The target is a DUF433 domain-containing protein from Bacteroidota.

Target sequence: MQTLASYITVNPNIQFGKPVFKGTRVPVESLFWHLEKGISLNSFLEDFPSVAKNQAEAVIEWSAKHFAIPAIIEDETTIG

Starting nanobody, numbered sequentially along the chain: QVQLVESGGGLVQPGGSLRLSCAASGFTIKDFEMGWYRQAPGKQRELVARFISERVSVYADSVKGRFTISGDNAKNTVYLQMNSLKPEDTAVYYCNAENTRAPADDDDAVYWGQGTQVTVSS

A model of the two together, with the target as the first chain:
Amino acid sequence: MQTLASYITVNPNIQFGKPVFKGTRVPVESLFWHLEKGISLNSFLEDFPSVAKNQAEAVIEWSAKHFAIPAIIEDETTIG
Amino acid sequence: QVQLVESGGGLVQPGGSLRLSCAASGFTIKDFEMGWYRQAPGKQRELVARFISERVSVYADSVKGRFTISGDNAKNTVYLQMNSLKPEDTAVYYCNAENTRAPADDDDAVYWGQGTQVTVSS
């Protein structure tokens, strides 16, 4: 599994330092704002052709894995 | 050459309205993410409103419901309609253009206007 750094970068001179898809000026958050509006991944990729499909899918997969961890919703880790 | 020229600023009473314009030349606004930022004295420049795409716009929480970004592709101009103005809206307002289709290392991907002053005082 590739690390997130394989798919996104942070540069203070690009988009005010917001995370962008690696090699692009497209903020990662823009994907989620489009999805929130009901715009499909394929339609998003048509709007932002500099973003590769595997980059967008990798970010979505990473997000899904991080919601699968019980600690994401706990105040302070109380397990164990 | 690329130029962004803001206009429409001025002095207005609380509760009033202003419409800012940003006329672009040297590029087509539909190819860029266009937006408005503002900077009050002694504060950092902050987002006000931005087209992420023709279908998606984002707003700062402090202006939601009061400000509206819009565009006119035929005039190559972006607008900020500012209603129910408050003293805390006092700032220099800047137009910004970001070419998100450009490579990350392109020096010509980002443009700023010179700014237009908005002052809201009783």
């Amino acid at each position: 599994m590739q690390t997130l750094a394989s798919y996104i970068t942070v540069n203070p001179n690009i988009q005010f330092g917001k995370p962008v898809f690696k090699g692009t000026r497209v903020p990662v958050e823009s994907l989620f704002w489009h999805l929130e509006k009901g715009i499909s991944l394929n339609s998003f990729l048509e709007d932002f052709p500099s973003v590769a499909k595997n980059q967008a899918e990798a970010v979505i997969e990473w997000s899904a894995k991080h919601f699968a961890i019980p600690a994401i919703i706990e105040d302070e880790t109380t397990i164990g | 050459q690329v130029q962004l020229v803001e206009s429409g600023g001025g002095l207005v009473q609380p509760g009033g309205s202003l419409r800012l314009s940003c006329a672009a030349s040297g590029f087509t606004i539909k190819d860029f993410e266009m937006g408005w930022y503002r900077q009050a004295p002694g504060k950092q420049r902050e987002l006000v409103a931005r087209f992420i795409s023709e279908r998606v716009s984002v707003y700062a929480d402090s202006v939601k419901g009061r400000f509206t970004i819009s565009g006119d592709n035929a005039k190559n101009t972006v607008y900020l309609q500012m209603n129910s103005l408050k003293p805390e809206d006092t700032a220099v307002y800047y137009c910004n253009a970001e070419n998100t289709r450009a490579p990350a290392d392109d020096d010509d991907a980002v443009y700023w206007g010179q700014g237009t002053q908005v002052t809201v005082s009783s």

All structures and binding effects described here are predicted by computation, not measured in a laboratory.

## Variant 1: Ser53His

Is the Ser53His variant predicted to bind more strongly than the starting nanobody?

Result: No, about the same. In CDR2, Ser53 hydrogen-bonds to the target's His34, whereas histidine rests against the target's Phe48. Other contacts shift too, including a new salt bridge from the binder's Arg101 to the target's Asp47. Gains and losses seem to cancel, so the starting design remains the parent sequence.

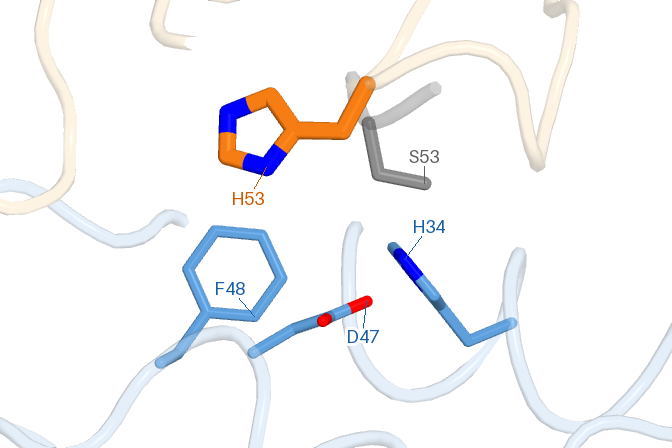
Ser53His near the target's His34, Asp47 and Phe48, with the old side chain in gray, the new one in orange and target residues in blue. Throughout, dashed lines are the polar contacts of just the one model drawn; the discussion ignores those that don't recur across predictions.

## Variant 2: Ala109Glu

How does Ala109Glu rate in the predictions: helpful, harmful or neutral?

Result: Neutral. Ala109, in CDR3, lies against the target's Arg25. A glutamate could in principle pair with that positive charge, but its position is too uncertain in the model to support a salt bridge. Alanine stays.

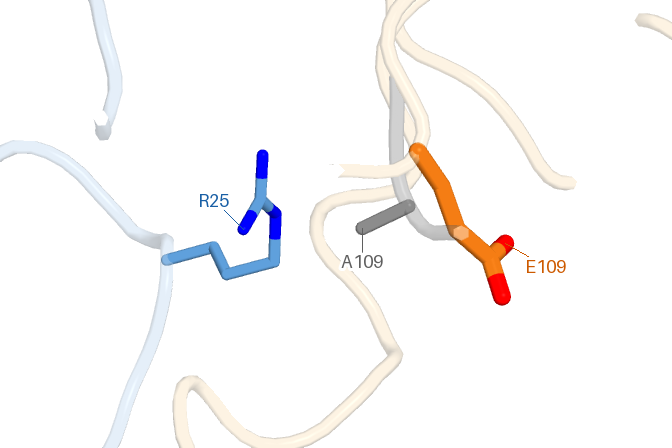
Ala109Glu beside the target's Arg25.

## Variant 3: Ala102Gly

Does the Ala102Gly variant lose or gain predicted affinity relative to the parent sequence?

Result: Neither. This CDR3 alanine only grazes the target's Arg25, and glycine makes similarly faint contact with the target's Ser50. The deleted methyl group probably contributes little, and the change is not kept.

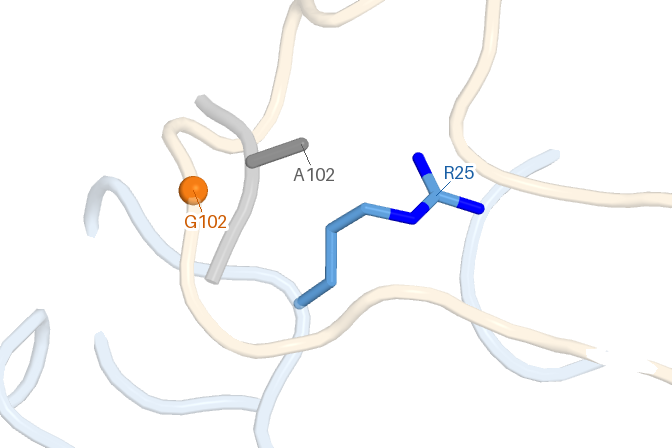
Ala102Gly with the target's Arg25.

## Variant 4: Ala109Gly

Briefly, what does Ala109Gly do to modelled binding?

Result: No clear effect. Glycine gives up most of this CDR3 position's packing on the target's Arg25, and the binder's Ala104 loses a backbone hydrogen bond to that arginine. New polar contacts with the target's Gln15 and Glu29 may compensate. The parent sequence stands.

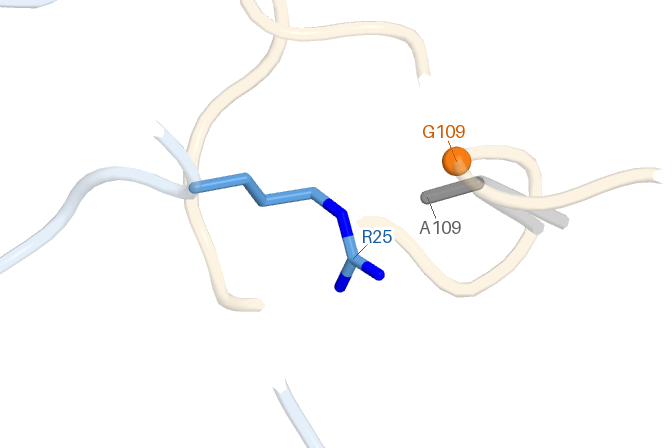
Ala109Gly next to the target's Arg25.

## Variant 5: Ile52His

Would Ile52His be expected to make this nanobody a worse binder or a better one?

Result: Better. Ile52, in CDR2, touches Ser30 and His34 on a target helix. Histidine keeps Ser30 and trades His34 for the target's Pro27, Glu29 and Trp33. A flat ring with polar nitrogens plausibly suits this mix of rings and polar side chains better than a branched hydrocarbon does. His52 joins the parent sequence.

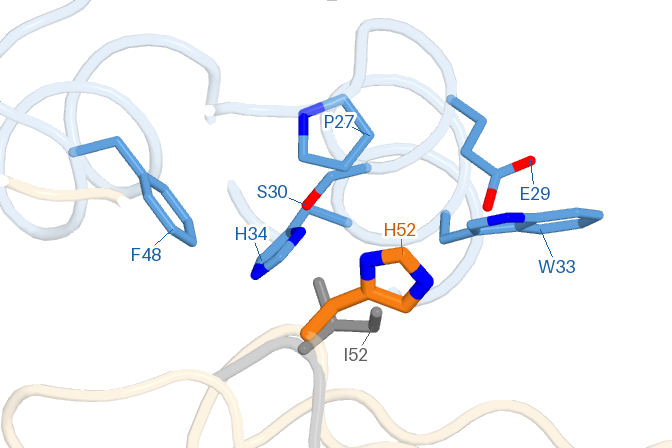
Ile52His among the target's Pro27, Glu29, Ser30, Trp33 and His34.

## Variant 6: Thr100Val and Arg101Gln

Is the variant with both Thr100Val and Arg101Gln a stronger predicted binder than the parent sequence?

Result: Yes, stronger. Both positions are in CDR3. Valine replaces threonine's hydroxyl with a methyl, keeps its contacts with the target's Arg25 and Val26, and adds the target's hydrophobic Phe48.

Arg101 hydrogen-bonds to the backbone of the target's Asp47. Glutamine, whose amide can both donate and accept hydrogen bonds, preserves that link. It also bonds to the backbone and side chain of the target's Ser50 and nestles against neighboring Phe48 and Pro49. Either change could be responsible, and both are carried forward.

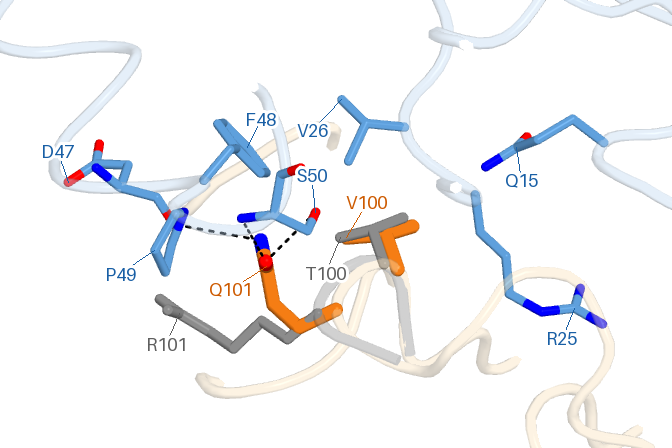
Thr100Val and Arg101Gln with the target's Arg25, Val26, Asp47, Phe48, Pro49 and Ser50.

## Variant 7: Glu98Asp

Is Glu98Asp predicted to help, hurt or be neutral?

Result: It helps. Glu98, in CDR3, forms a salt bridge with the target's Arg25 and leans on the target's Gln15. Aspartate retains only the salt bridge, and the binder's Val100 and Ala104 each lose a contact too, so the contacts don't explain the gain. Perhaps the shorter acid holds the charge pair with less flexibility to give up. Asp98 is kept.

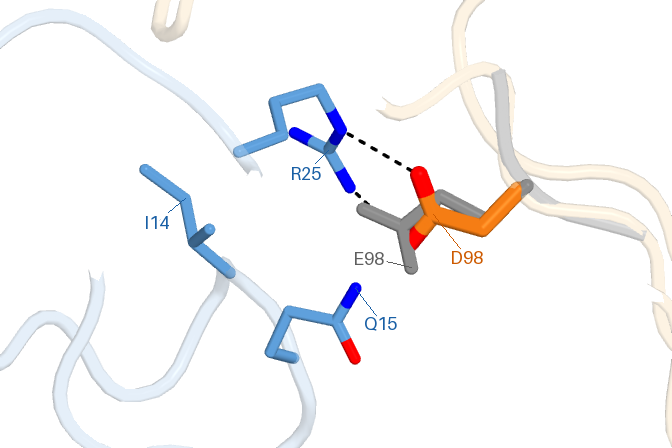
Glu98Asp near the target's Gln15 and Arg25.

## Variant 8: Asn99Arg

Could you tell me whether Asn99Arg raises or lowers predicted affinity?

Result: It does neither. Asparagine and arginine alike hardly reach the target's Arg25 from this CDR3 position, so the added charge finds no partner on the target. The binder's Val100 regains contact with the target's Val26, to no evident benefit. Asn99 stays.

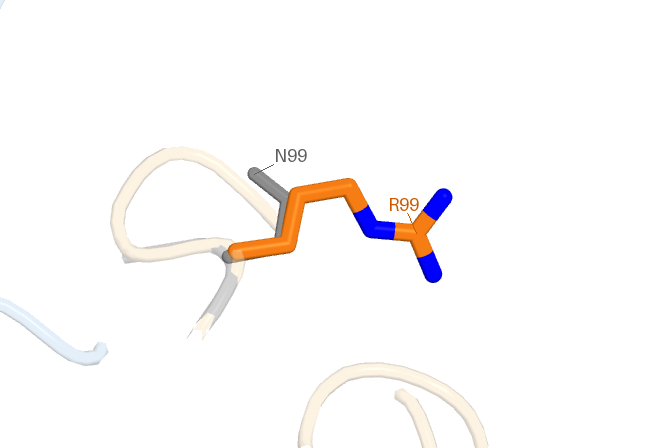
Asn99Arg, with no target residue close enough to be drawn.

## Variant 9: Glu33Leu and Ala102Leu

In short, how do Glu33Leu and Ala102Leu together affect computed binding?

Result: They impair it. In CDR1, Glu33 hydrogen-bonds to the target's Gln15, while leucine packs against the target's Phe48. In CDR3, Leu102 only skims the target's Arg25, as alanine does.

Among other shifts, the binder's Gln101 loses its packing on the target's Phe48 and its bond to the backbone of the target's Ser50. That may account for the decline, but neither leucine can be singled out. Both are dropped.

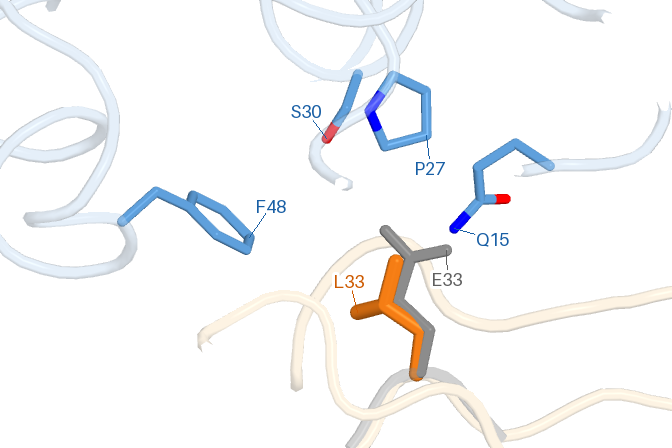
Glu33Leu with the target's Gln15, Pro27, Ser30 and Phe48.

## Variant 10: Val100Gln

Hypothetically, would Val100Gln make predicted binding worse or better?

Result: Worse. Val100 sits against the target's Arg25 and Phe48, and glutamine keeps only Phe48. Next door in CDR3, Gln101 loses its own Phe48 contact and both hydrogen bonds to the target's Ser50. A compact, branched side chain at 100 probably fits better and helps position its neighbor. Valine stays.

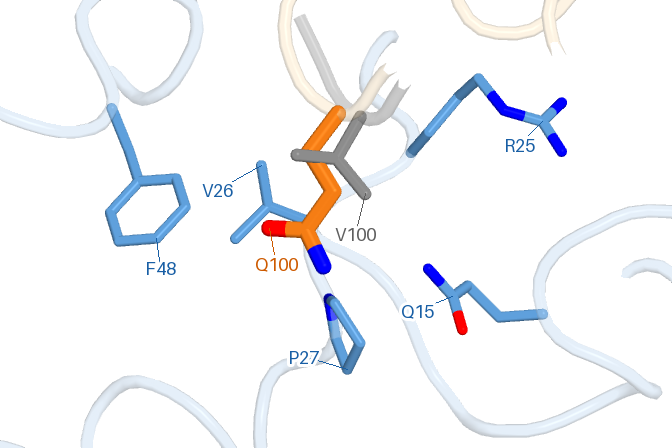
Val100Gln among the target's Arg25, Val26 and Phe48.

## Variant 11: Asn99Leu

Is the Asn99Leu variant expected to bind more tightly than the parent sequence?

Result: No, more weakly. Like asparagine, leucine makes only glancing contact with the target's Arg25, so the effect is probably indirect. The binder's Gln101 loses its hydrogen bond to the backbone of the target's Asp47, although other contacts appear. Since arginine is tolerated here, this part of CDR3 may prefer a polar residue. The change is discarded.

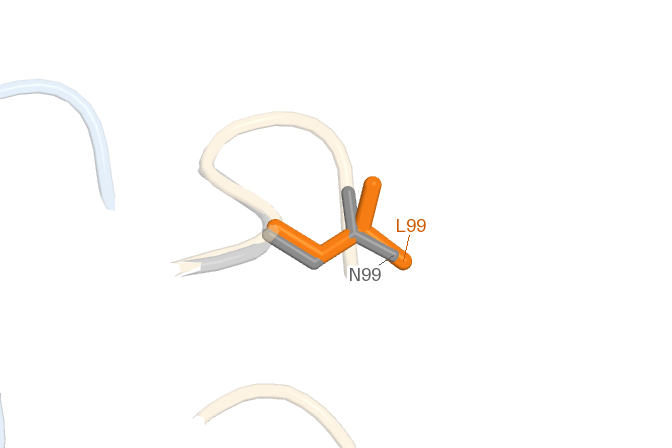
Asn99Leu, which has no target residue near enough to show.

## Variant 12: His52Tyr

How would you rate His52Tyr for predicted binding: helpful, harmful or neutral?

Result: Neutral. In the current parent sequence, His52 hydrogen-bonds to the target's Glu29 and packs along the target's Glu29, Ser30 and Trp33. Tyrosine does all of this and also reaches the target's Pro27. Either polar aromatic ring appears to serve this CDR2 position, and histidine is retained.

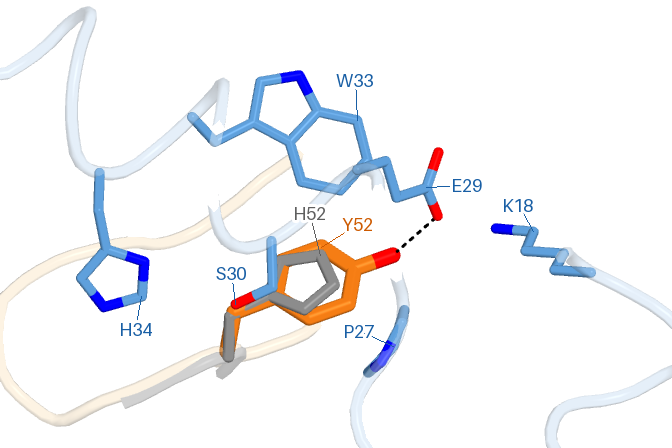
His52Tyr against the target's Pro27, Glu29, Ser30 and Trp33.

## Variant 13: Ala104Asn

Does the Ala104Asn variant gain or lose modelled affinity compared with the parent sequence?

Result: Neither gain nor loss. Ala104, in CDR3, rests on Gly23 and Thr24 in a target loop. Asparagine extends to the target's Ile14 as well, but its amide makes no new hydrogen bond, which may be why the extra reach brings little. Alanine stays.

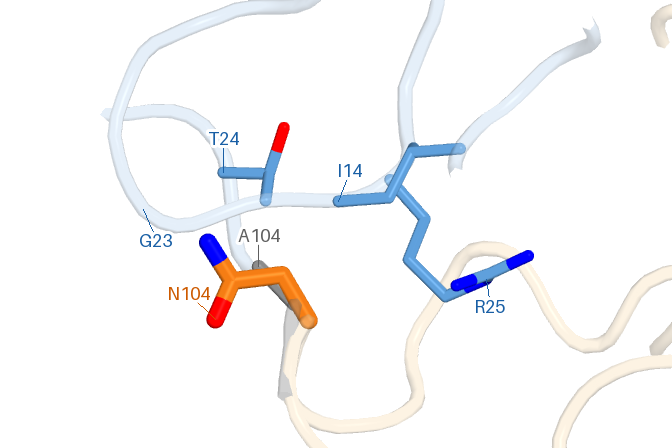
Ala104Asn beside the target's Ile14, Gly23 and Thr24.

## Variant 14: Glu33Met

Briefly, what is the predicted effect of Glu33Met on binding?

Result: It improves binding. This CDR1 position gives up its hydrogen bond to the target's Gln15, and methionine settles against the target's Pro27 and Phe48. The binder's Asp98 now bonds to Gln15 instead, and the binder's His52 switches its hydrogen bond from the target's Glu29 to Ser30.

A flexible, nonpolar chain plausibly suits those two hydrophobic rings. The earlier leucine reaches only Phe48, though its pairing with Ala102Leu prevents a clean comparison. Met33 enters the parent sequence.

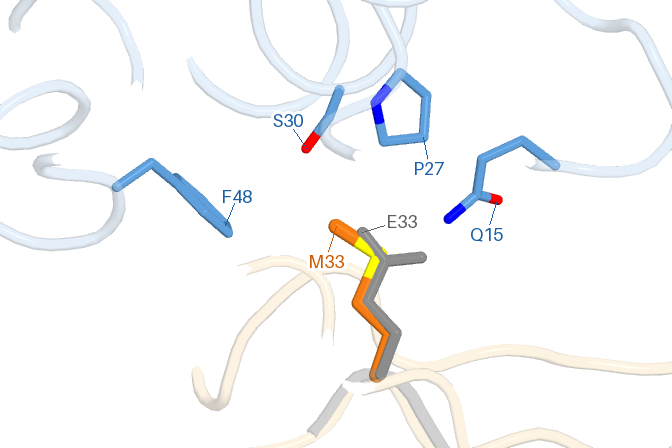
Glu33Met among the target's Gln15, Pro27, Ser30 and Phe48.

## Variant 15: Ala104Ser

Would Ala104Ser be expected to weaken binding or strengthen it?

Result: Neither. Alanine and serine both touch the target's Thr24 from CDR3, and the added hydroxyl forms no hydrogen bond with the target. Together with the asparagine result, this suggests a tolerant position. The parent sequence is unchanged.

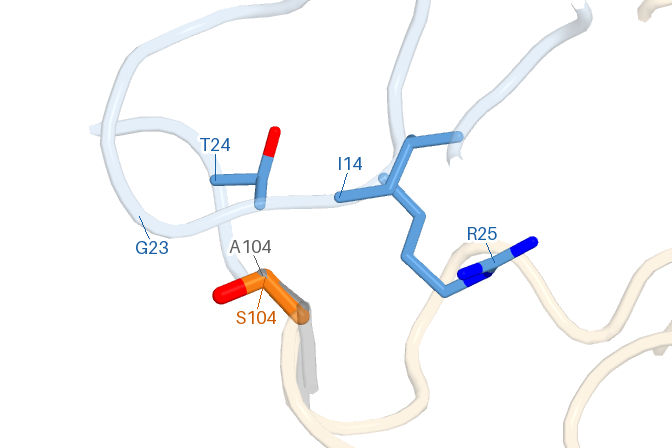
Ala104Ser near the target's Gly23 and Thr24.

## Variant 16: Val58Tyr

Is the Val58Tyr variant predicted to be a stronger binder than the parent sequence?

Result: No, weaker. Val58, in CDR2, packs against the target's Trp33. Aromatic rings can stack on tryptophan, but this tyrosine makes no consistent contact with the target. It may be too large to sit where valine does, and valine stays.

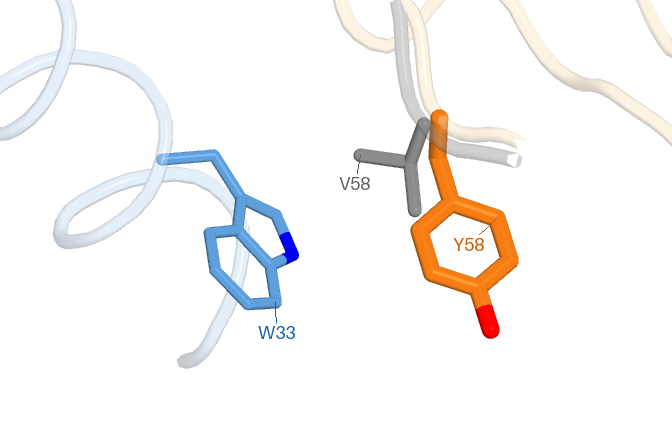
Val58Tyr with the target's Trp33.

## The resulting design

The best design is variant 14, which carries Glu33Met, Ile52His, Glu98Asp, Thr100Val and Arg101Gln. It is predicted to bind far better than the starting nanobody, and its interface is modelled with confidence.

Final sequence: QVQLVESGGGLVQPGGSLRLSCAASGFTIKDFMMGWYRQAPGKQRELVARFHSERVSVYADSVKGRFTISGDNAKNTVYLQMNSLKPEDTAVYYCNADNVQAPADDDDAVYWGQGTQVTVSS

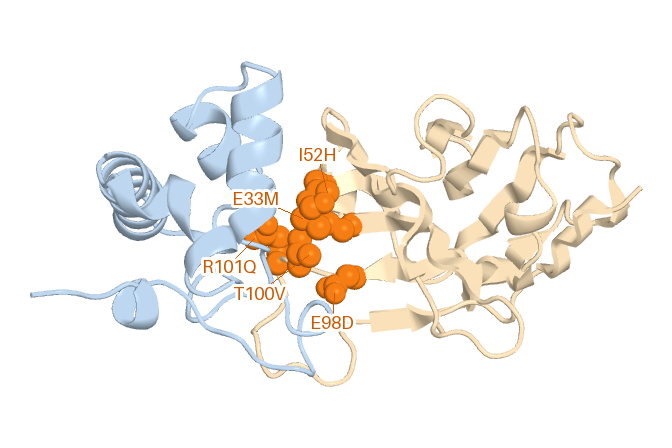
The final complex, with the target in pale blue, the binder in pale orange and the side chains that differ from the start as orange spheres.

## What this target wants from a binder

Around the target's Phe48, the predictions favor nonpolar packing backed by hydrogen bonds. The binder's flexible Met33 covers the target's Pro27 and Phe48, its compact Val100 meets the target's Arg25, Val26 and Phe48, and the amide of its Gln101 bonds to the target's Asp47 and Ser50. A short acid at binder position 98 is preferred for pairing with the target's Arg25.

Along the target helix bearing Trp33, the predictions favor a polar aromatic ring at binder position 52 and valine over tyrosine at 58. Several untested binder residues also carry the modelled interface: Arg55 forms a salt bridge with the target's Asp47, Val56 rests on the same helix, and the framework's Tyr37 and Trp112 pack against the target's Phe16.

The small changes tried at binder positions 102, 104 and 109 offer no predicted gain, nor does histidine at 53. The predictions argue against leucine at 99, glutamine at 100, tyrosine at 58 and the leucine pair at 33 and 102. All but the tyrosine cost the binder's Gln101 at least one hydrogen bond, so its contacts look worth protecting.